# Shaping a nanobody against an Alicyclobacillus helix-turn-helix protein

The target was a helix-turn-helix protein from Alicyclobacillus, or possibly one domain of it. The site combined a helix near its N-terminus with a stretch of loop, helix and strand toward its C-terminus.

Target sequence: MKLSLNVPVVKQFMQKKGWNERDLARHMGISYTTVYRAMRGQRGVGGLFVKKLMCVVGGDLALDDVVIDVTLLPGGNEIQDKG

Starting nanobody (VHH): QVQLQESGGGLVQAGGSLRLSCAVSGITVSSASMYWYRQAPGKQRELVAIIFKNGNIMYADSAKGRFTISRDNTKNTVYLQMDNLKPEDTAVYYCNAIRNFREYWGQGTQVTVSS

Predicted starting complex, target first:
Amino acid sequence: MKLSLNVPVVKQFMQKKGWNERDLARHMGISYTTVYRAMRGQRGVGGLFVKKLMCVVGGDLALDDVVIDVTLLPGGNEIQDKG
Amino acid sequence: QVQLQESGGGLVQAGGSLRLSCAVSGITVSSASMYWYRQAPGKQRELVAIIFKNGNIMYADSAKGRFTISRDNTKNTVYLQMDNLKPEDTAVYYCNAIRNFREYWGQGTQVTVSS
Repeated sequence: MKLSLNVPVVKQFMQKKGWNERDLARHMGISYTTVYRAMRGQRGVGGLFVKKLMCVVGGDLALDDVVIDVTLLPGGNEIQDKG
Repeated sequence: QVQLQESGGGLVQAGGSLRLSCAVSGITVSSASMYWYRQAPGKQRELVAIIFKNGNIMYADSAKGRFTISRDNTKNTVYLQMDNLKPEDTAVYYCNAIRNFREYWGQGTQVTVSS
């Protein structure tokens, strides 16, 4: 399982707090560069990143609201063969 | 197979209202977080509204006070009520679901708001 951020949801949370990406990094206790890359989908996110993010978002968001398993195909009505 | 099918789009005058529907099959809407996105020509897709599994709701600033997301668990359907529509709301509106870390998308429904 490879996880990436659900960036629109994380952005909405940040907007509610009045935070930029540097603020998010500060509250998570990680480097700005790590947040920068995760928010742009430039790499997946690891367990420590996810744990720190969940501590910051608290009870407002569930784990599967903030991350997506990128090894799974998009669902719903697709133009490609779906079975 | 999970399917999301939007409907209810169309042409409407500024100040008017539309209700979008997202009929879901293959998963239960109450077990998923359900999202509305929109994408105007030449612009990036943007979040409009979320109804989370636990019933909590979030709106983008552009939607607050004008749009209402809801779900009907007996019909397995999610709605977006859009009031006081403006030309800048013109876009393709997409239903999106996240369940067990999987993401599902509908085909979209066109909303056009004339001035």

Every structure and effect on binding described here came from computation, not experiment. Residues are numbered sequentially along each chain, without an antibody numbering scheme.

In the starting model, the binder's Y35, Y37, L47 and M58 lay against P8, V9 and Q12 of the target helix. Binder S33 hydrogen-bonded to target D65, and binder K53 formed a salt bridge with target D64. CDR3 ran alongside the target strand from V67 to D69.

## 1. N100Y and R102Y

The variant carrying N100Y and R102Y showed a loss of predicted affinity. In CDR3, N100 had only grazed target D64, while R102 had rested on target L72. The double-tyrosine design could not be placed reliably on the target, so neither mutation could be singled out. The starting design remained the running best.

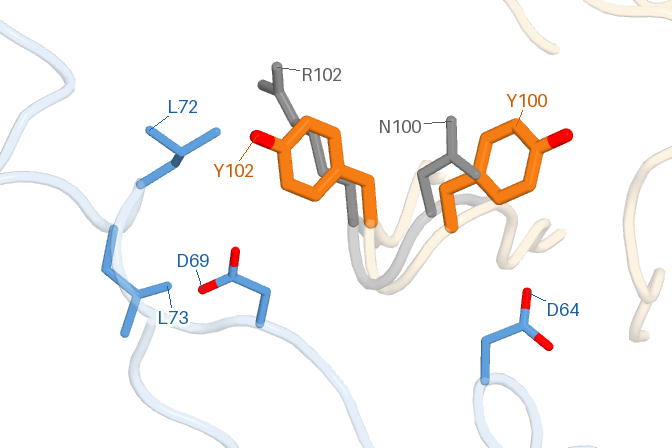
N100Y and R102Y near target D64, D69, L72 and L73, with old side chains gray, new ones orange and target residues blue. The close-ups each come from a single predicted structure, whose polar contacts are dashed; the discussion ignores those that don't recur across predictions.

## 2. F101G and Y104Q

The computed effect of F101G and Y104Q on binding was detrimental. In CDR3, F101 had contacted target L63, D64 and V67 and paired its backbone with target D69, whereas Y104 had no consistent partner. Glycine removes the side chain and loosens the backbone, a plausible cost, but no dependable model of the complex emerged. Both mutations were dropped.

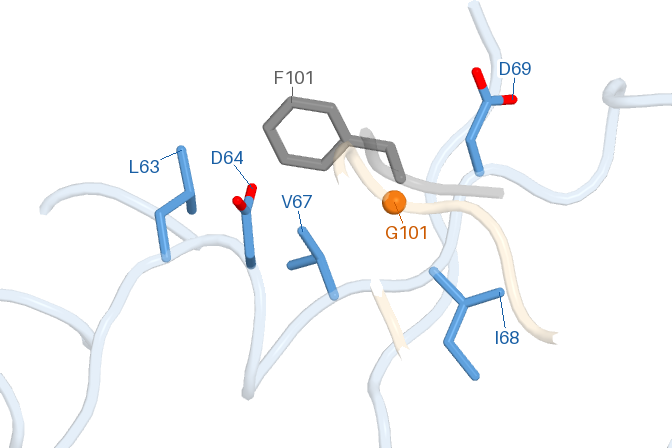
F101G beside target L63, D64, V67, I68 and D69.

## 3. E103Q

Introducing E103Q into CDR3 raised the binder's predicted affinity. Glutamate and glutamine both lay against target I68, so the contacts did not explain the gain. Removing a negative charge may have eased the approach to a site rich in aspartates. This design became the running best.

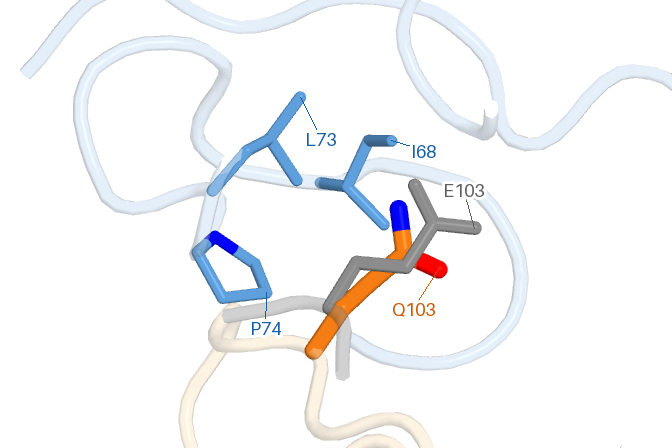
E103Q beside target I68, L73 and P74.

## 4. Y59T

With Y59T, the binder was expected to hold the target about as strongly as before. In the running best, this CDR2 tyrosine only brushed target Q12, and threonine found no lasting contact. The ring apparently contributed little to the interface. The mutation was not carried forward.

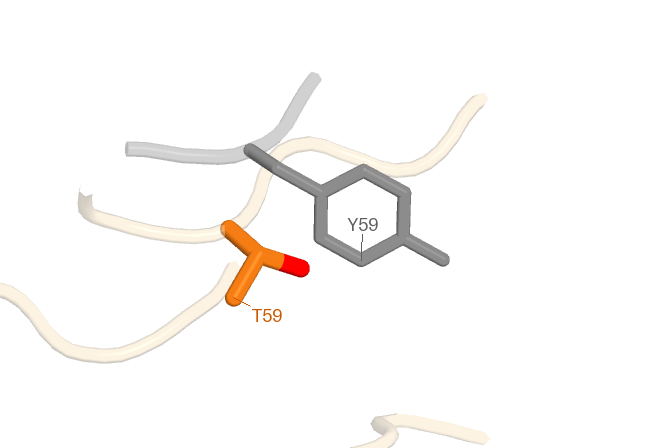
Y59T, with no target residue near enough to be drawn.

## 5. T28S and F52V

With T28S and F52V, the computed interface was far better than that of the running best. Position 28 in CDR1 had no steady target contact before or after. In CDR2, F52 had touched target V9, L61 and D65, whereas valine kept only L61.

The binder shifted: its L47 and I50 reached target V9, and its Y35 moved a hydrogen bond from target N6 to D65. The smaller side chain probably let its neighbors settle against the helix, although F52V was not tested alone. Both mutations were kept.

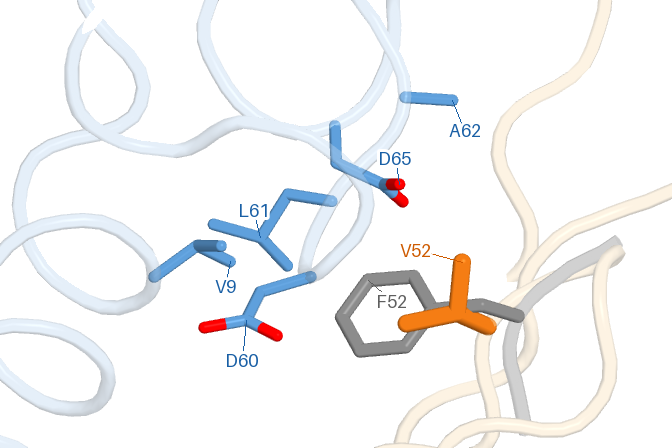
F52V among target V9, D60, L61, A62 and D65.

## 6. Y35A and F101M

The affinity of the Y35A and F101M variant was estimated to be lower than that of the running best. In CDR1, Y35 had covered target V9 and hydrogen-bonded to target D65; alanine did neither, and binder L47 and I50 also left V9. Binder M101 preserved the backbone pairing with target D69 and reached target M1. Lost helix packing seemed the likelier cause, and neither mutation was retained.

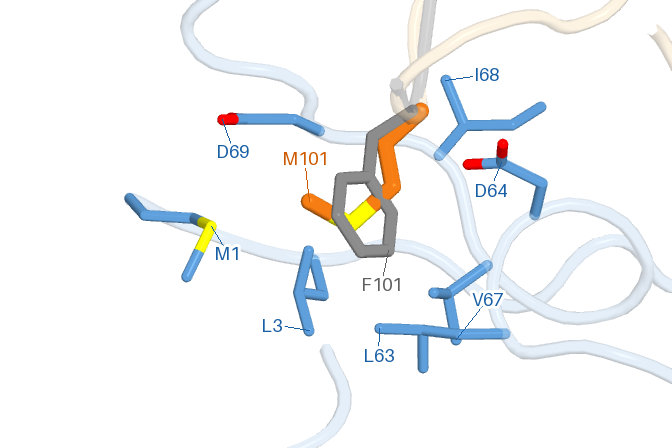
F101M near target M1, L63, D64, V67 and D69.

## 7. Y35S and F101Y

Y35S with F101Y gave a loss of predicted affinity. Binder Y101 kept the phenylalanine's contacts and added packing against target M1 and D69. Binder S35, despite its hydroxyl, engaged neither target V9 nor D65, suggesting that the original tyrosine's reach and ring mattered. The running best was unchanged.

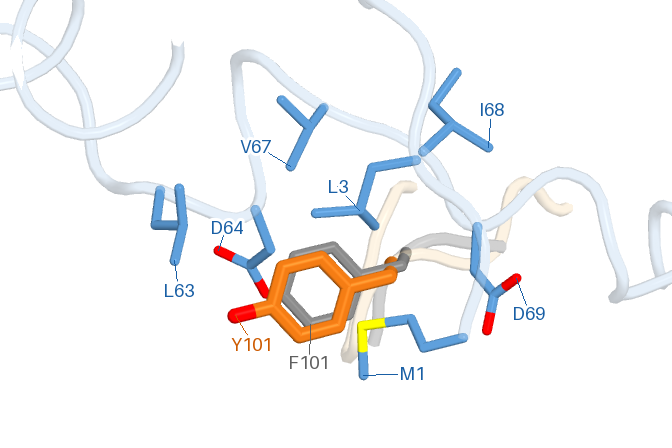
F101Y near target M1, L63, D64, V67 and D69.

## 8. I50Q

The modelled effect of I50Q on binding was unfavorable. This CDR2 isoleucine had nestled against target V9 and Q12. Glutamine replaced that packing with a hydrogen bond to Q12, while binder N56 and M58 lost their bonds to target G59 and Q12, respectively. A new polar contact apparently could not repay the lost nonpolar fit, so isoleucine stayed.

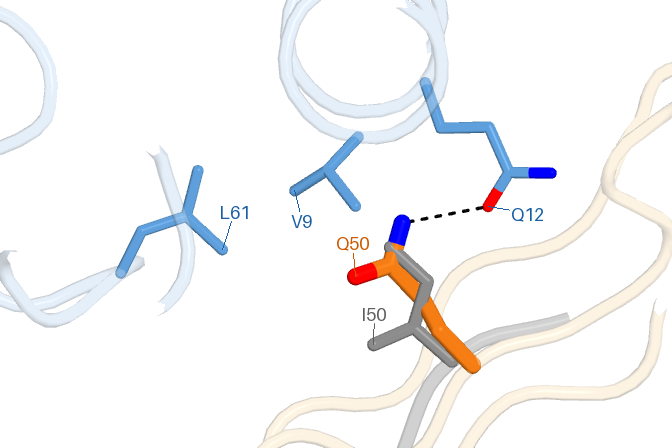
I50Q facing target V9, Q12 and L61.

## 9. V52P and F101L

Introducing V52P and F101L left predicted affinity about level. Binder P52 gave up valine's contact with target L61 and merely skimmed target D60 and D65. Binder L101 lost target L63 but held the strand at V67 and D69, and binder R102 gained a hydrogen bond to the backbone of target L73. Gains and losses may have cancelled; the pair was not adopted.

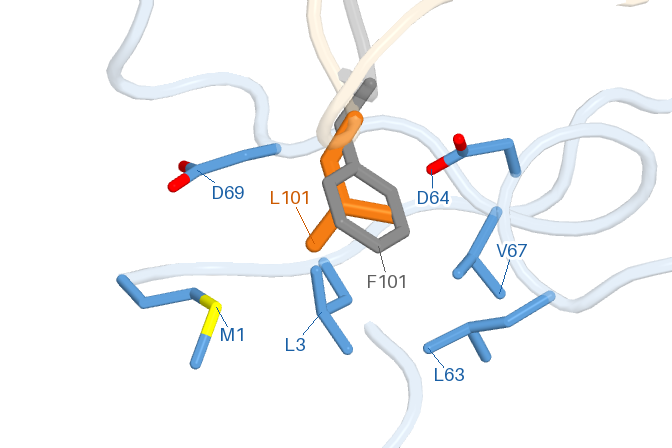
F101L near target L63, D64, V67 and D69.

## 10. I50H

With I50H, the binder was predicted to bind much less strongly. Histidine touched and hydrogen-bonded to target Q12 but, like glutamine, lost target V9. Binder V52 also left target L61, and the hydrogen bonds from binder N56 and M58 again disappeared. A rigid polar ring seemed poorly suited to this partly hydrophobic patch, and the mutation was discarded.

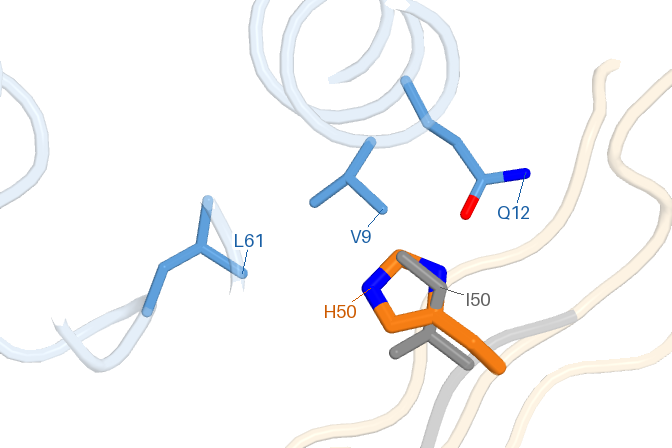
I50H facing target V9, Q12 and L61.

## 11. F101L and Y104F

The interface computed for F101L with Y104F was better than that of the running best. Binder L101 sat against target V67 and D69, preserving the backbone pairing. Binder F104 lay on target G75 and G76, where tyrosine had made no steady contact. New hydrogen bonds joined binder R102 to the backbone of target L73, and binder W105 to target G75 and N77, backbone to backbone.

Glycines leave a loop's backbone exposed, which may suit a flat, nonpolar ring. The mutations' contributions were not separated, and both were carried forward.

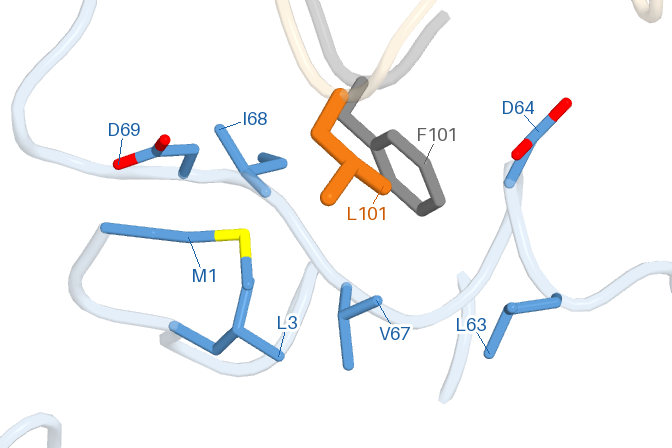
F101L beside target L63, D64, V67, I68 and D69.

## 12. S33G and Y35R

The S33G and Y35R variant's affinity was estimated to be far below that of the running best. Both original CDR1 residues had hydrogen-bonded to target D65, and the tyrosine had also covered target V9. Although arginine can pair with aspartate, no trustworthy binding arrangement emerged, leaving the new contacts unknown. Both mutations were set aside.

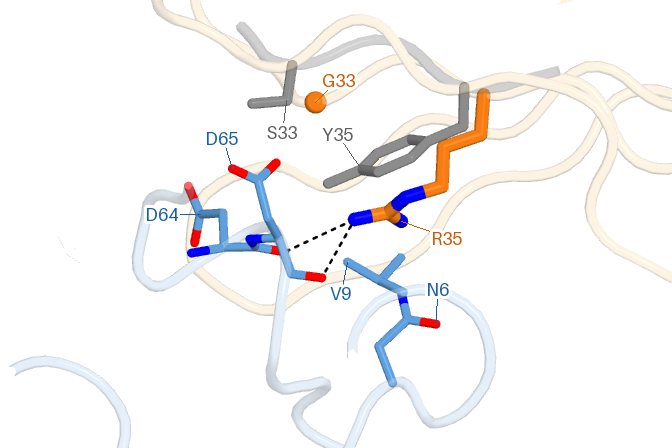
S33G and Y35R near target N6, V9, D64 and D65.

## 13. R102I and F104Y

R102I with F104Y produced a large loss of predicted affinity. Binder I102 still touched target L72 but lacked arginine's hydrogen bond to target L73. The restored binder Y104 lost target G75 and G76, and binder W105 lost its backbone bonds to that loop. Either mutation could have loosened the hold on the loop, and neither was kept.

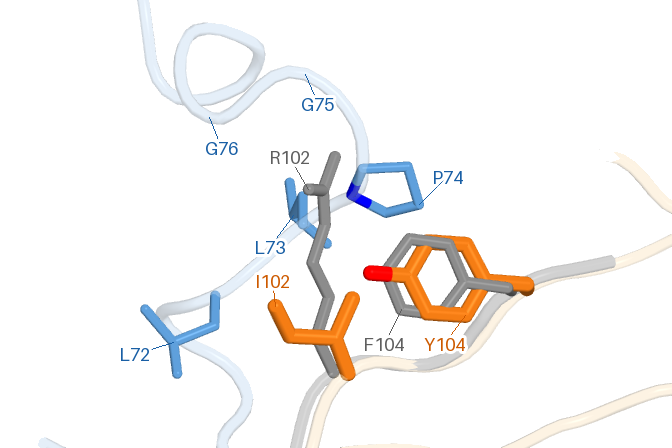
R102I and F104Y along target L72, L73, P74, G75 and G76.

## 14. V52F and R102I

The predicted effect of V52F and R102I on binding was strongly detrimental. Binder F52 met target V9 and D65 instead of L61, and the binder shifted. Its Y35 switched back from target D65 to N6, and its L47 left target V9 and Q12. This reversal supported the idea that a bulky residue at 52 hindered seating, although binder I102 also lost target L72 and L73. The running best stood.

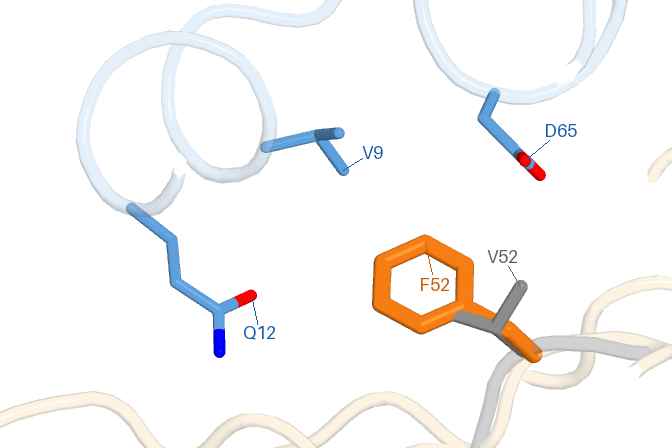
V52F near target V9, Q12 and D65, with the old binder superimposed on the new pose.

## 15. Y35H and N100S

Introducing Y35H and N100S sharply lowered predicted affinity. Binder S100 gained a backbone hydrogen bond to target D64, but binder H35 only grazed target N6 and V9 and made no bond to D65. Binder V52 and M58 lost contacts too. Histidine was probably too short to stand in for tyrosine, though the serine's role remained unresolved. Both were dropped.

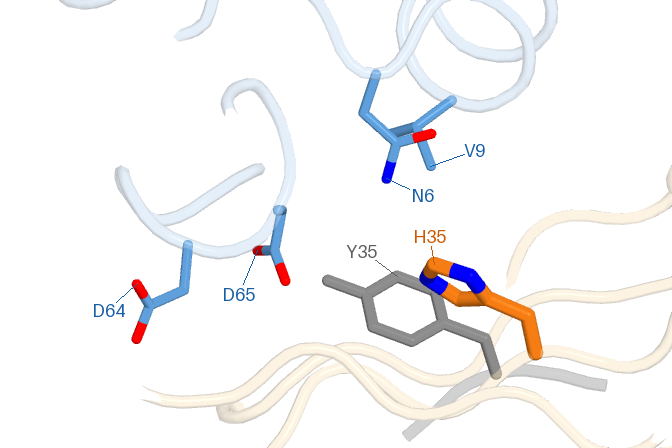
Y35H near target N6, V9, D64 and D65.

## 16. V52A and L101F

Carrying V52A and L101F, the binder was expected to bind less strongly. Binder A52 scarcely reached target L61, suggesting that this position could be trimmed too far. Binder F101 added contacts with target M1, L63 and D64, yet this broader footprint did not yield a better design. Valine and leucine were retained.

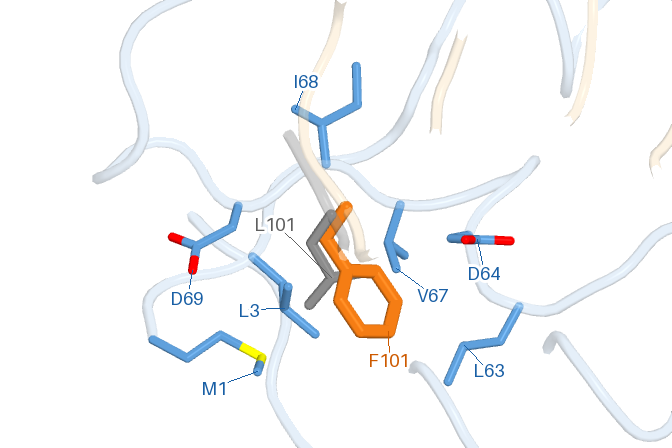
L101F near target M1, L63, D64, V67 and D69.

## 17. I50A and N56G

For I50A with N56G, the modelled interface was far worse than that of the running best. Alanine gave up the packing against target V9 and Q12, and glycine lost the hydrogen bond to the backbone of target G59. Binder M58 also lost its bond to target Q12 and its contact with target K16. Shortening both side chains probably left CDR2 poorly supported, and the design was rejected.

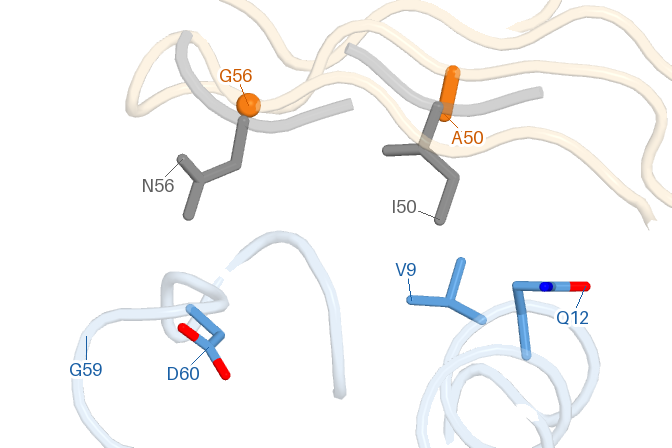
I50A and N56G near target V9, Q12, G59 and D60.

## 18. L101I

The L101I variant's affinity was estimated to be much lower than that of the running best. Isoleucine kept the backbone pairing with target D69 but exchanged target V67 for M1, L3 and I68. The binder shifted, and its R102, Q103 and F104 lost contacts with target L73 and G75. Branching next to the backbone may have displaced CDR3, even though the two side chains are isomers. Leucine stayed.

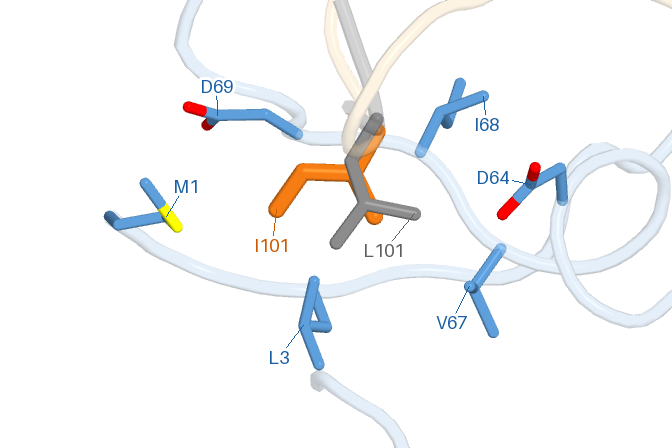
L101I among target M1, L3, V67, I68 and D69.

## What the target wanted from a binder

The best overall was design 11, which carried T28S, F52V, F101L, E103Q and Y104F. Its interface was modelled with confidence, and its predicted binding was far better than that of the start.

Final sequence: QVQLQESGGGLVQAGGSLRLSCAVSGISVSSASMYWYRQAPGKQRELVAIIVKNGNIMYADSAKGRFTISRDNTKNTVYLQMDNLKPEDTAVYYCNAIRNLRQFWGQGTQVTVSS

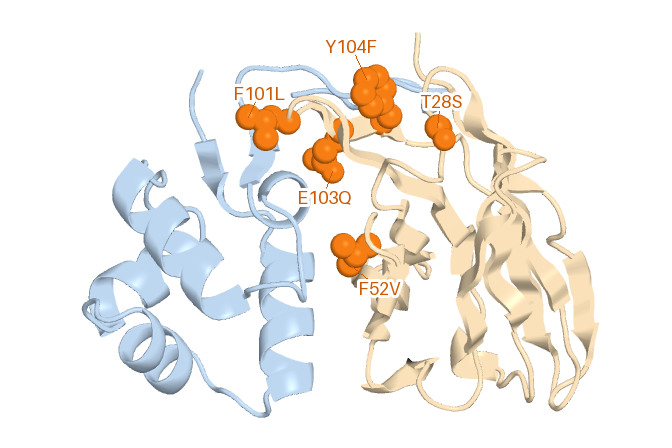
The final complex, with the target pale blue, the binder pale orange and side chains that differ from the start as orange spheres.

Around target V9, Q12 and D65, the predictions favored tyrosine at binder position 35, combining packing with a hydrogen bond, and nonpolar isoleucine at 50. Designs with alanine, serine, histidine or arginine at 35, or glutamine, histidine or alanine at 50, all fell behind. Binder position 52 seemed to suit a compact side chain, with valine against target L61. Proline was tolerated in one pairing, whereas phenylalanine and alanine appeared in poorer designs. Binder S33, K53 and N56 supplied polar contacts to target D65, D64 and G59, respectively.

Along the target's strand and following loop, the predictions favored a CDR3 with leucine at 101, arginine at 102, uncharged glutamine at 103 and phenylalanine at 104. This combination supported backbone hydrogen bonds at target D69, L73, G75 and N77. The models argued against isoleucine at 101 and glutamate at 103 and, less directly, against glycine at 101 and isoleucine or tyrosine at 102. The evidence was firmest at binder positions 50, 101 and 103, where single mutations changed the outcome; the other preferences were inferred from pairs.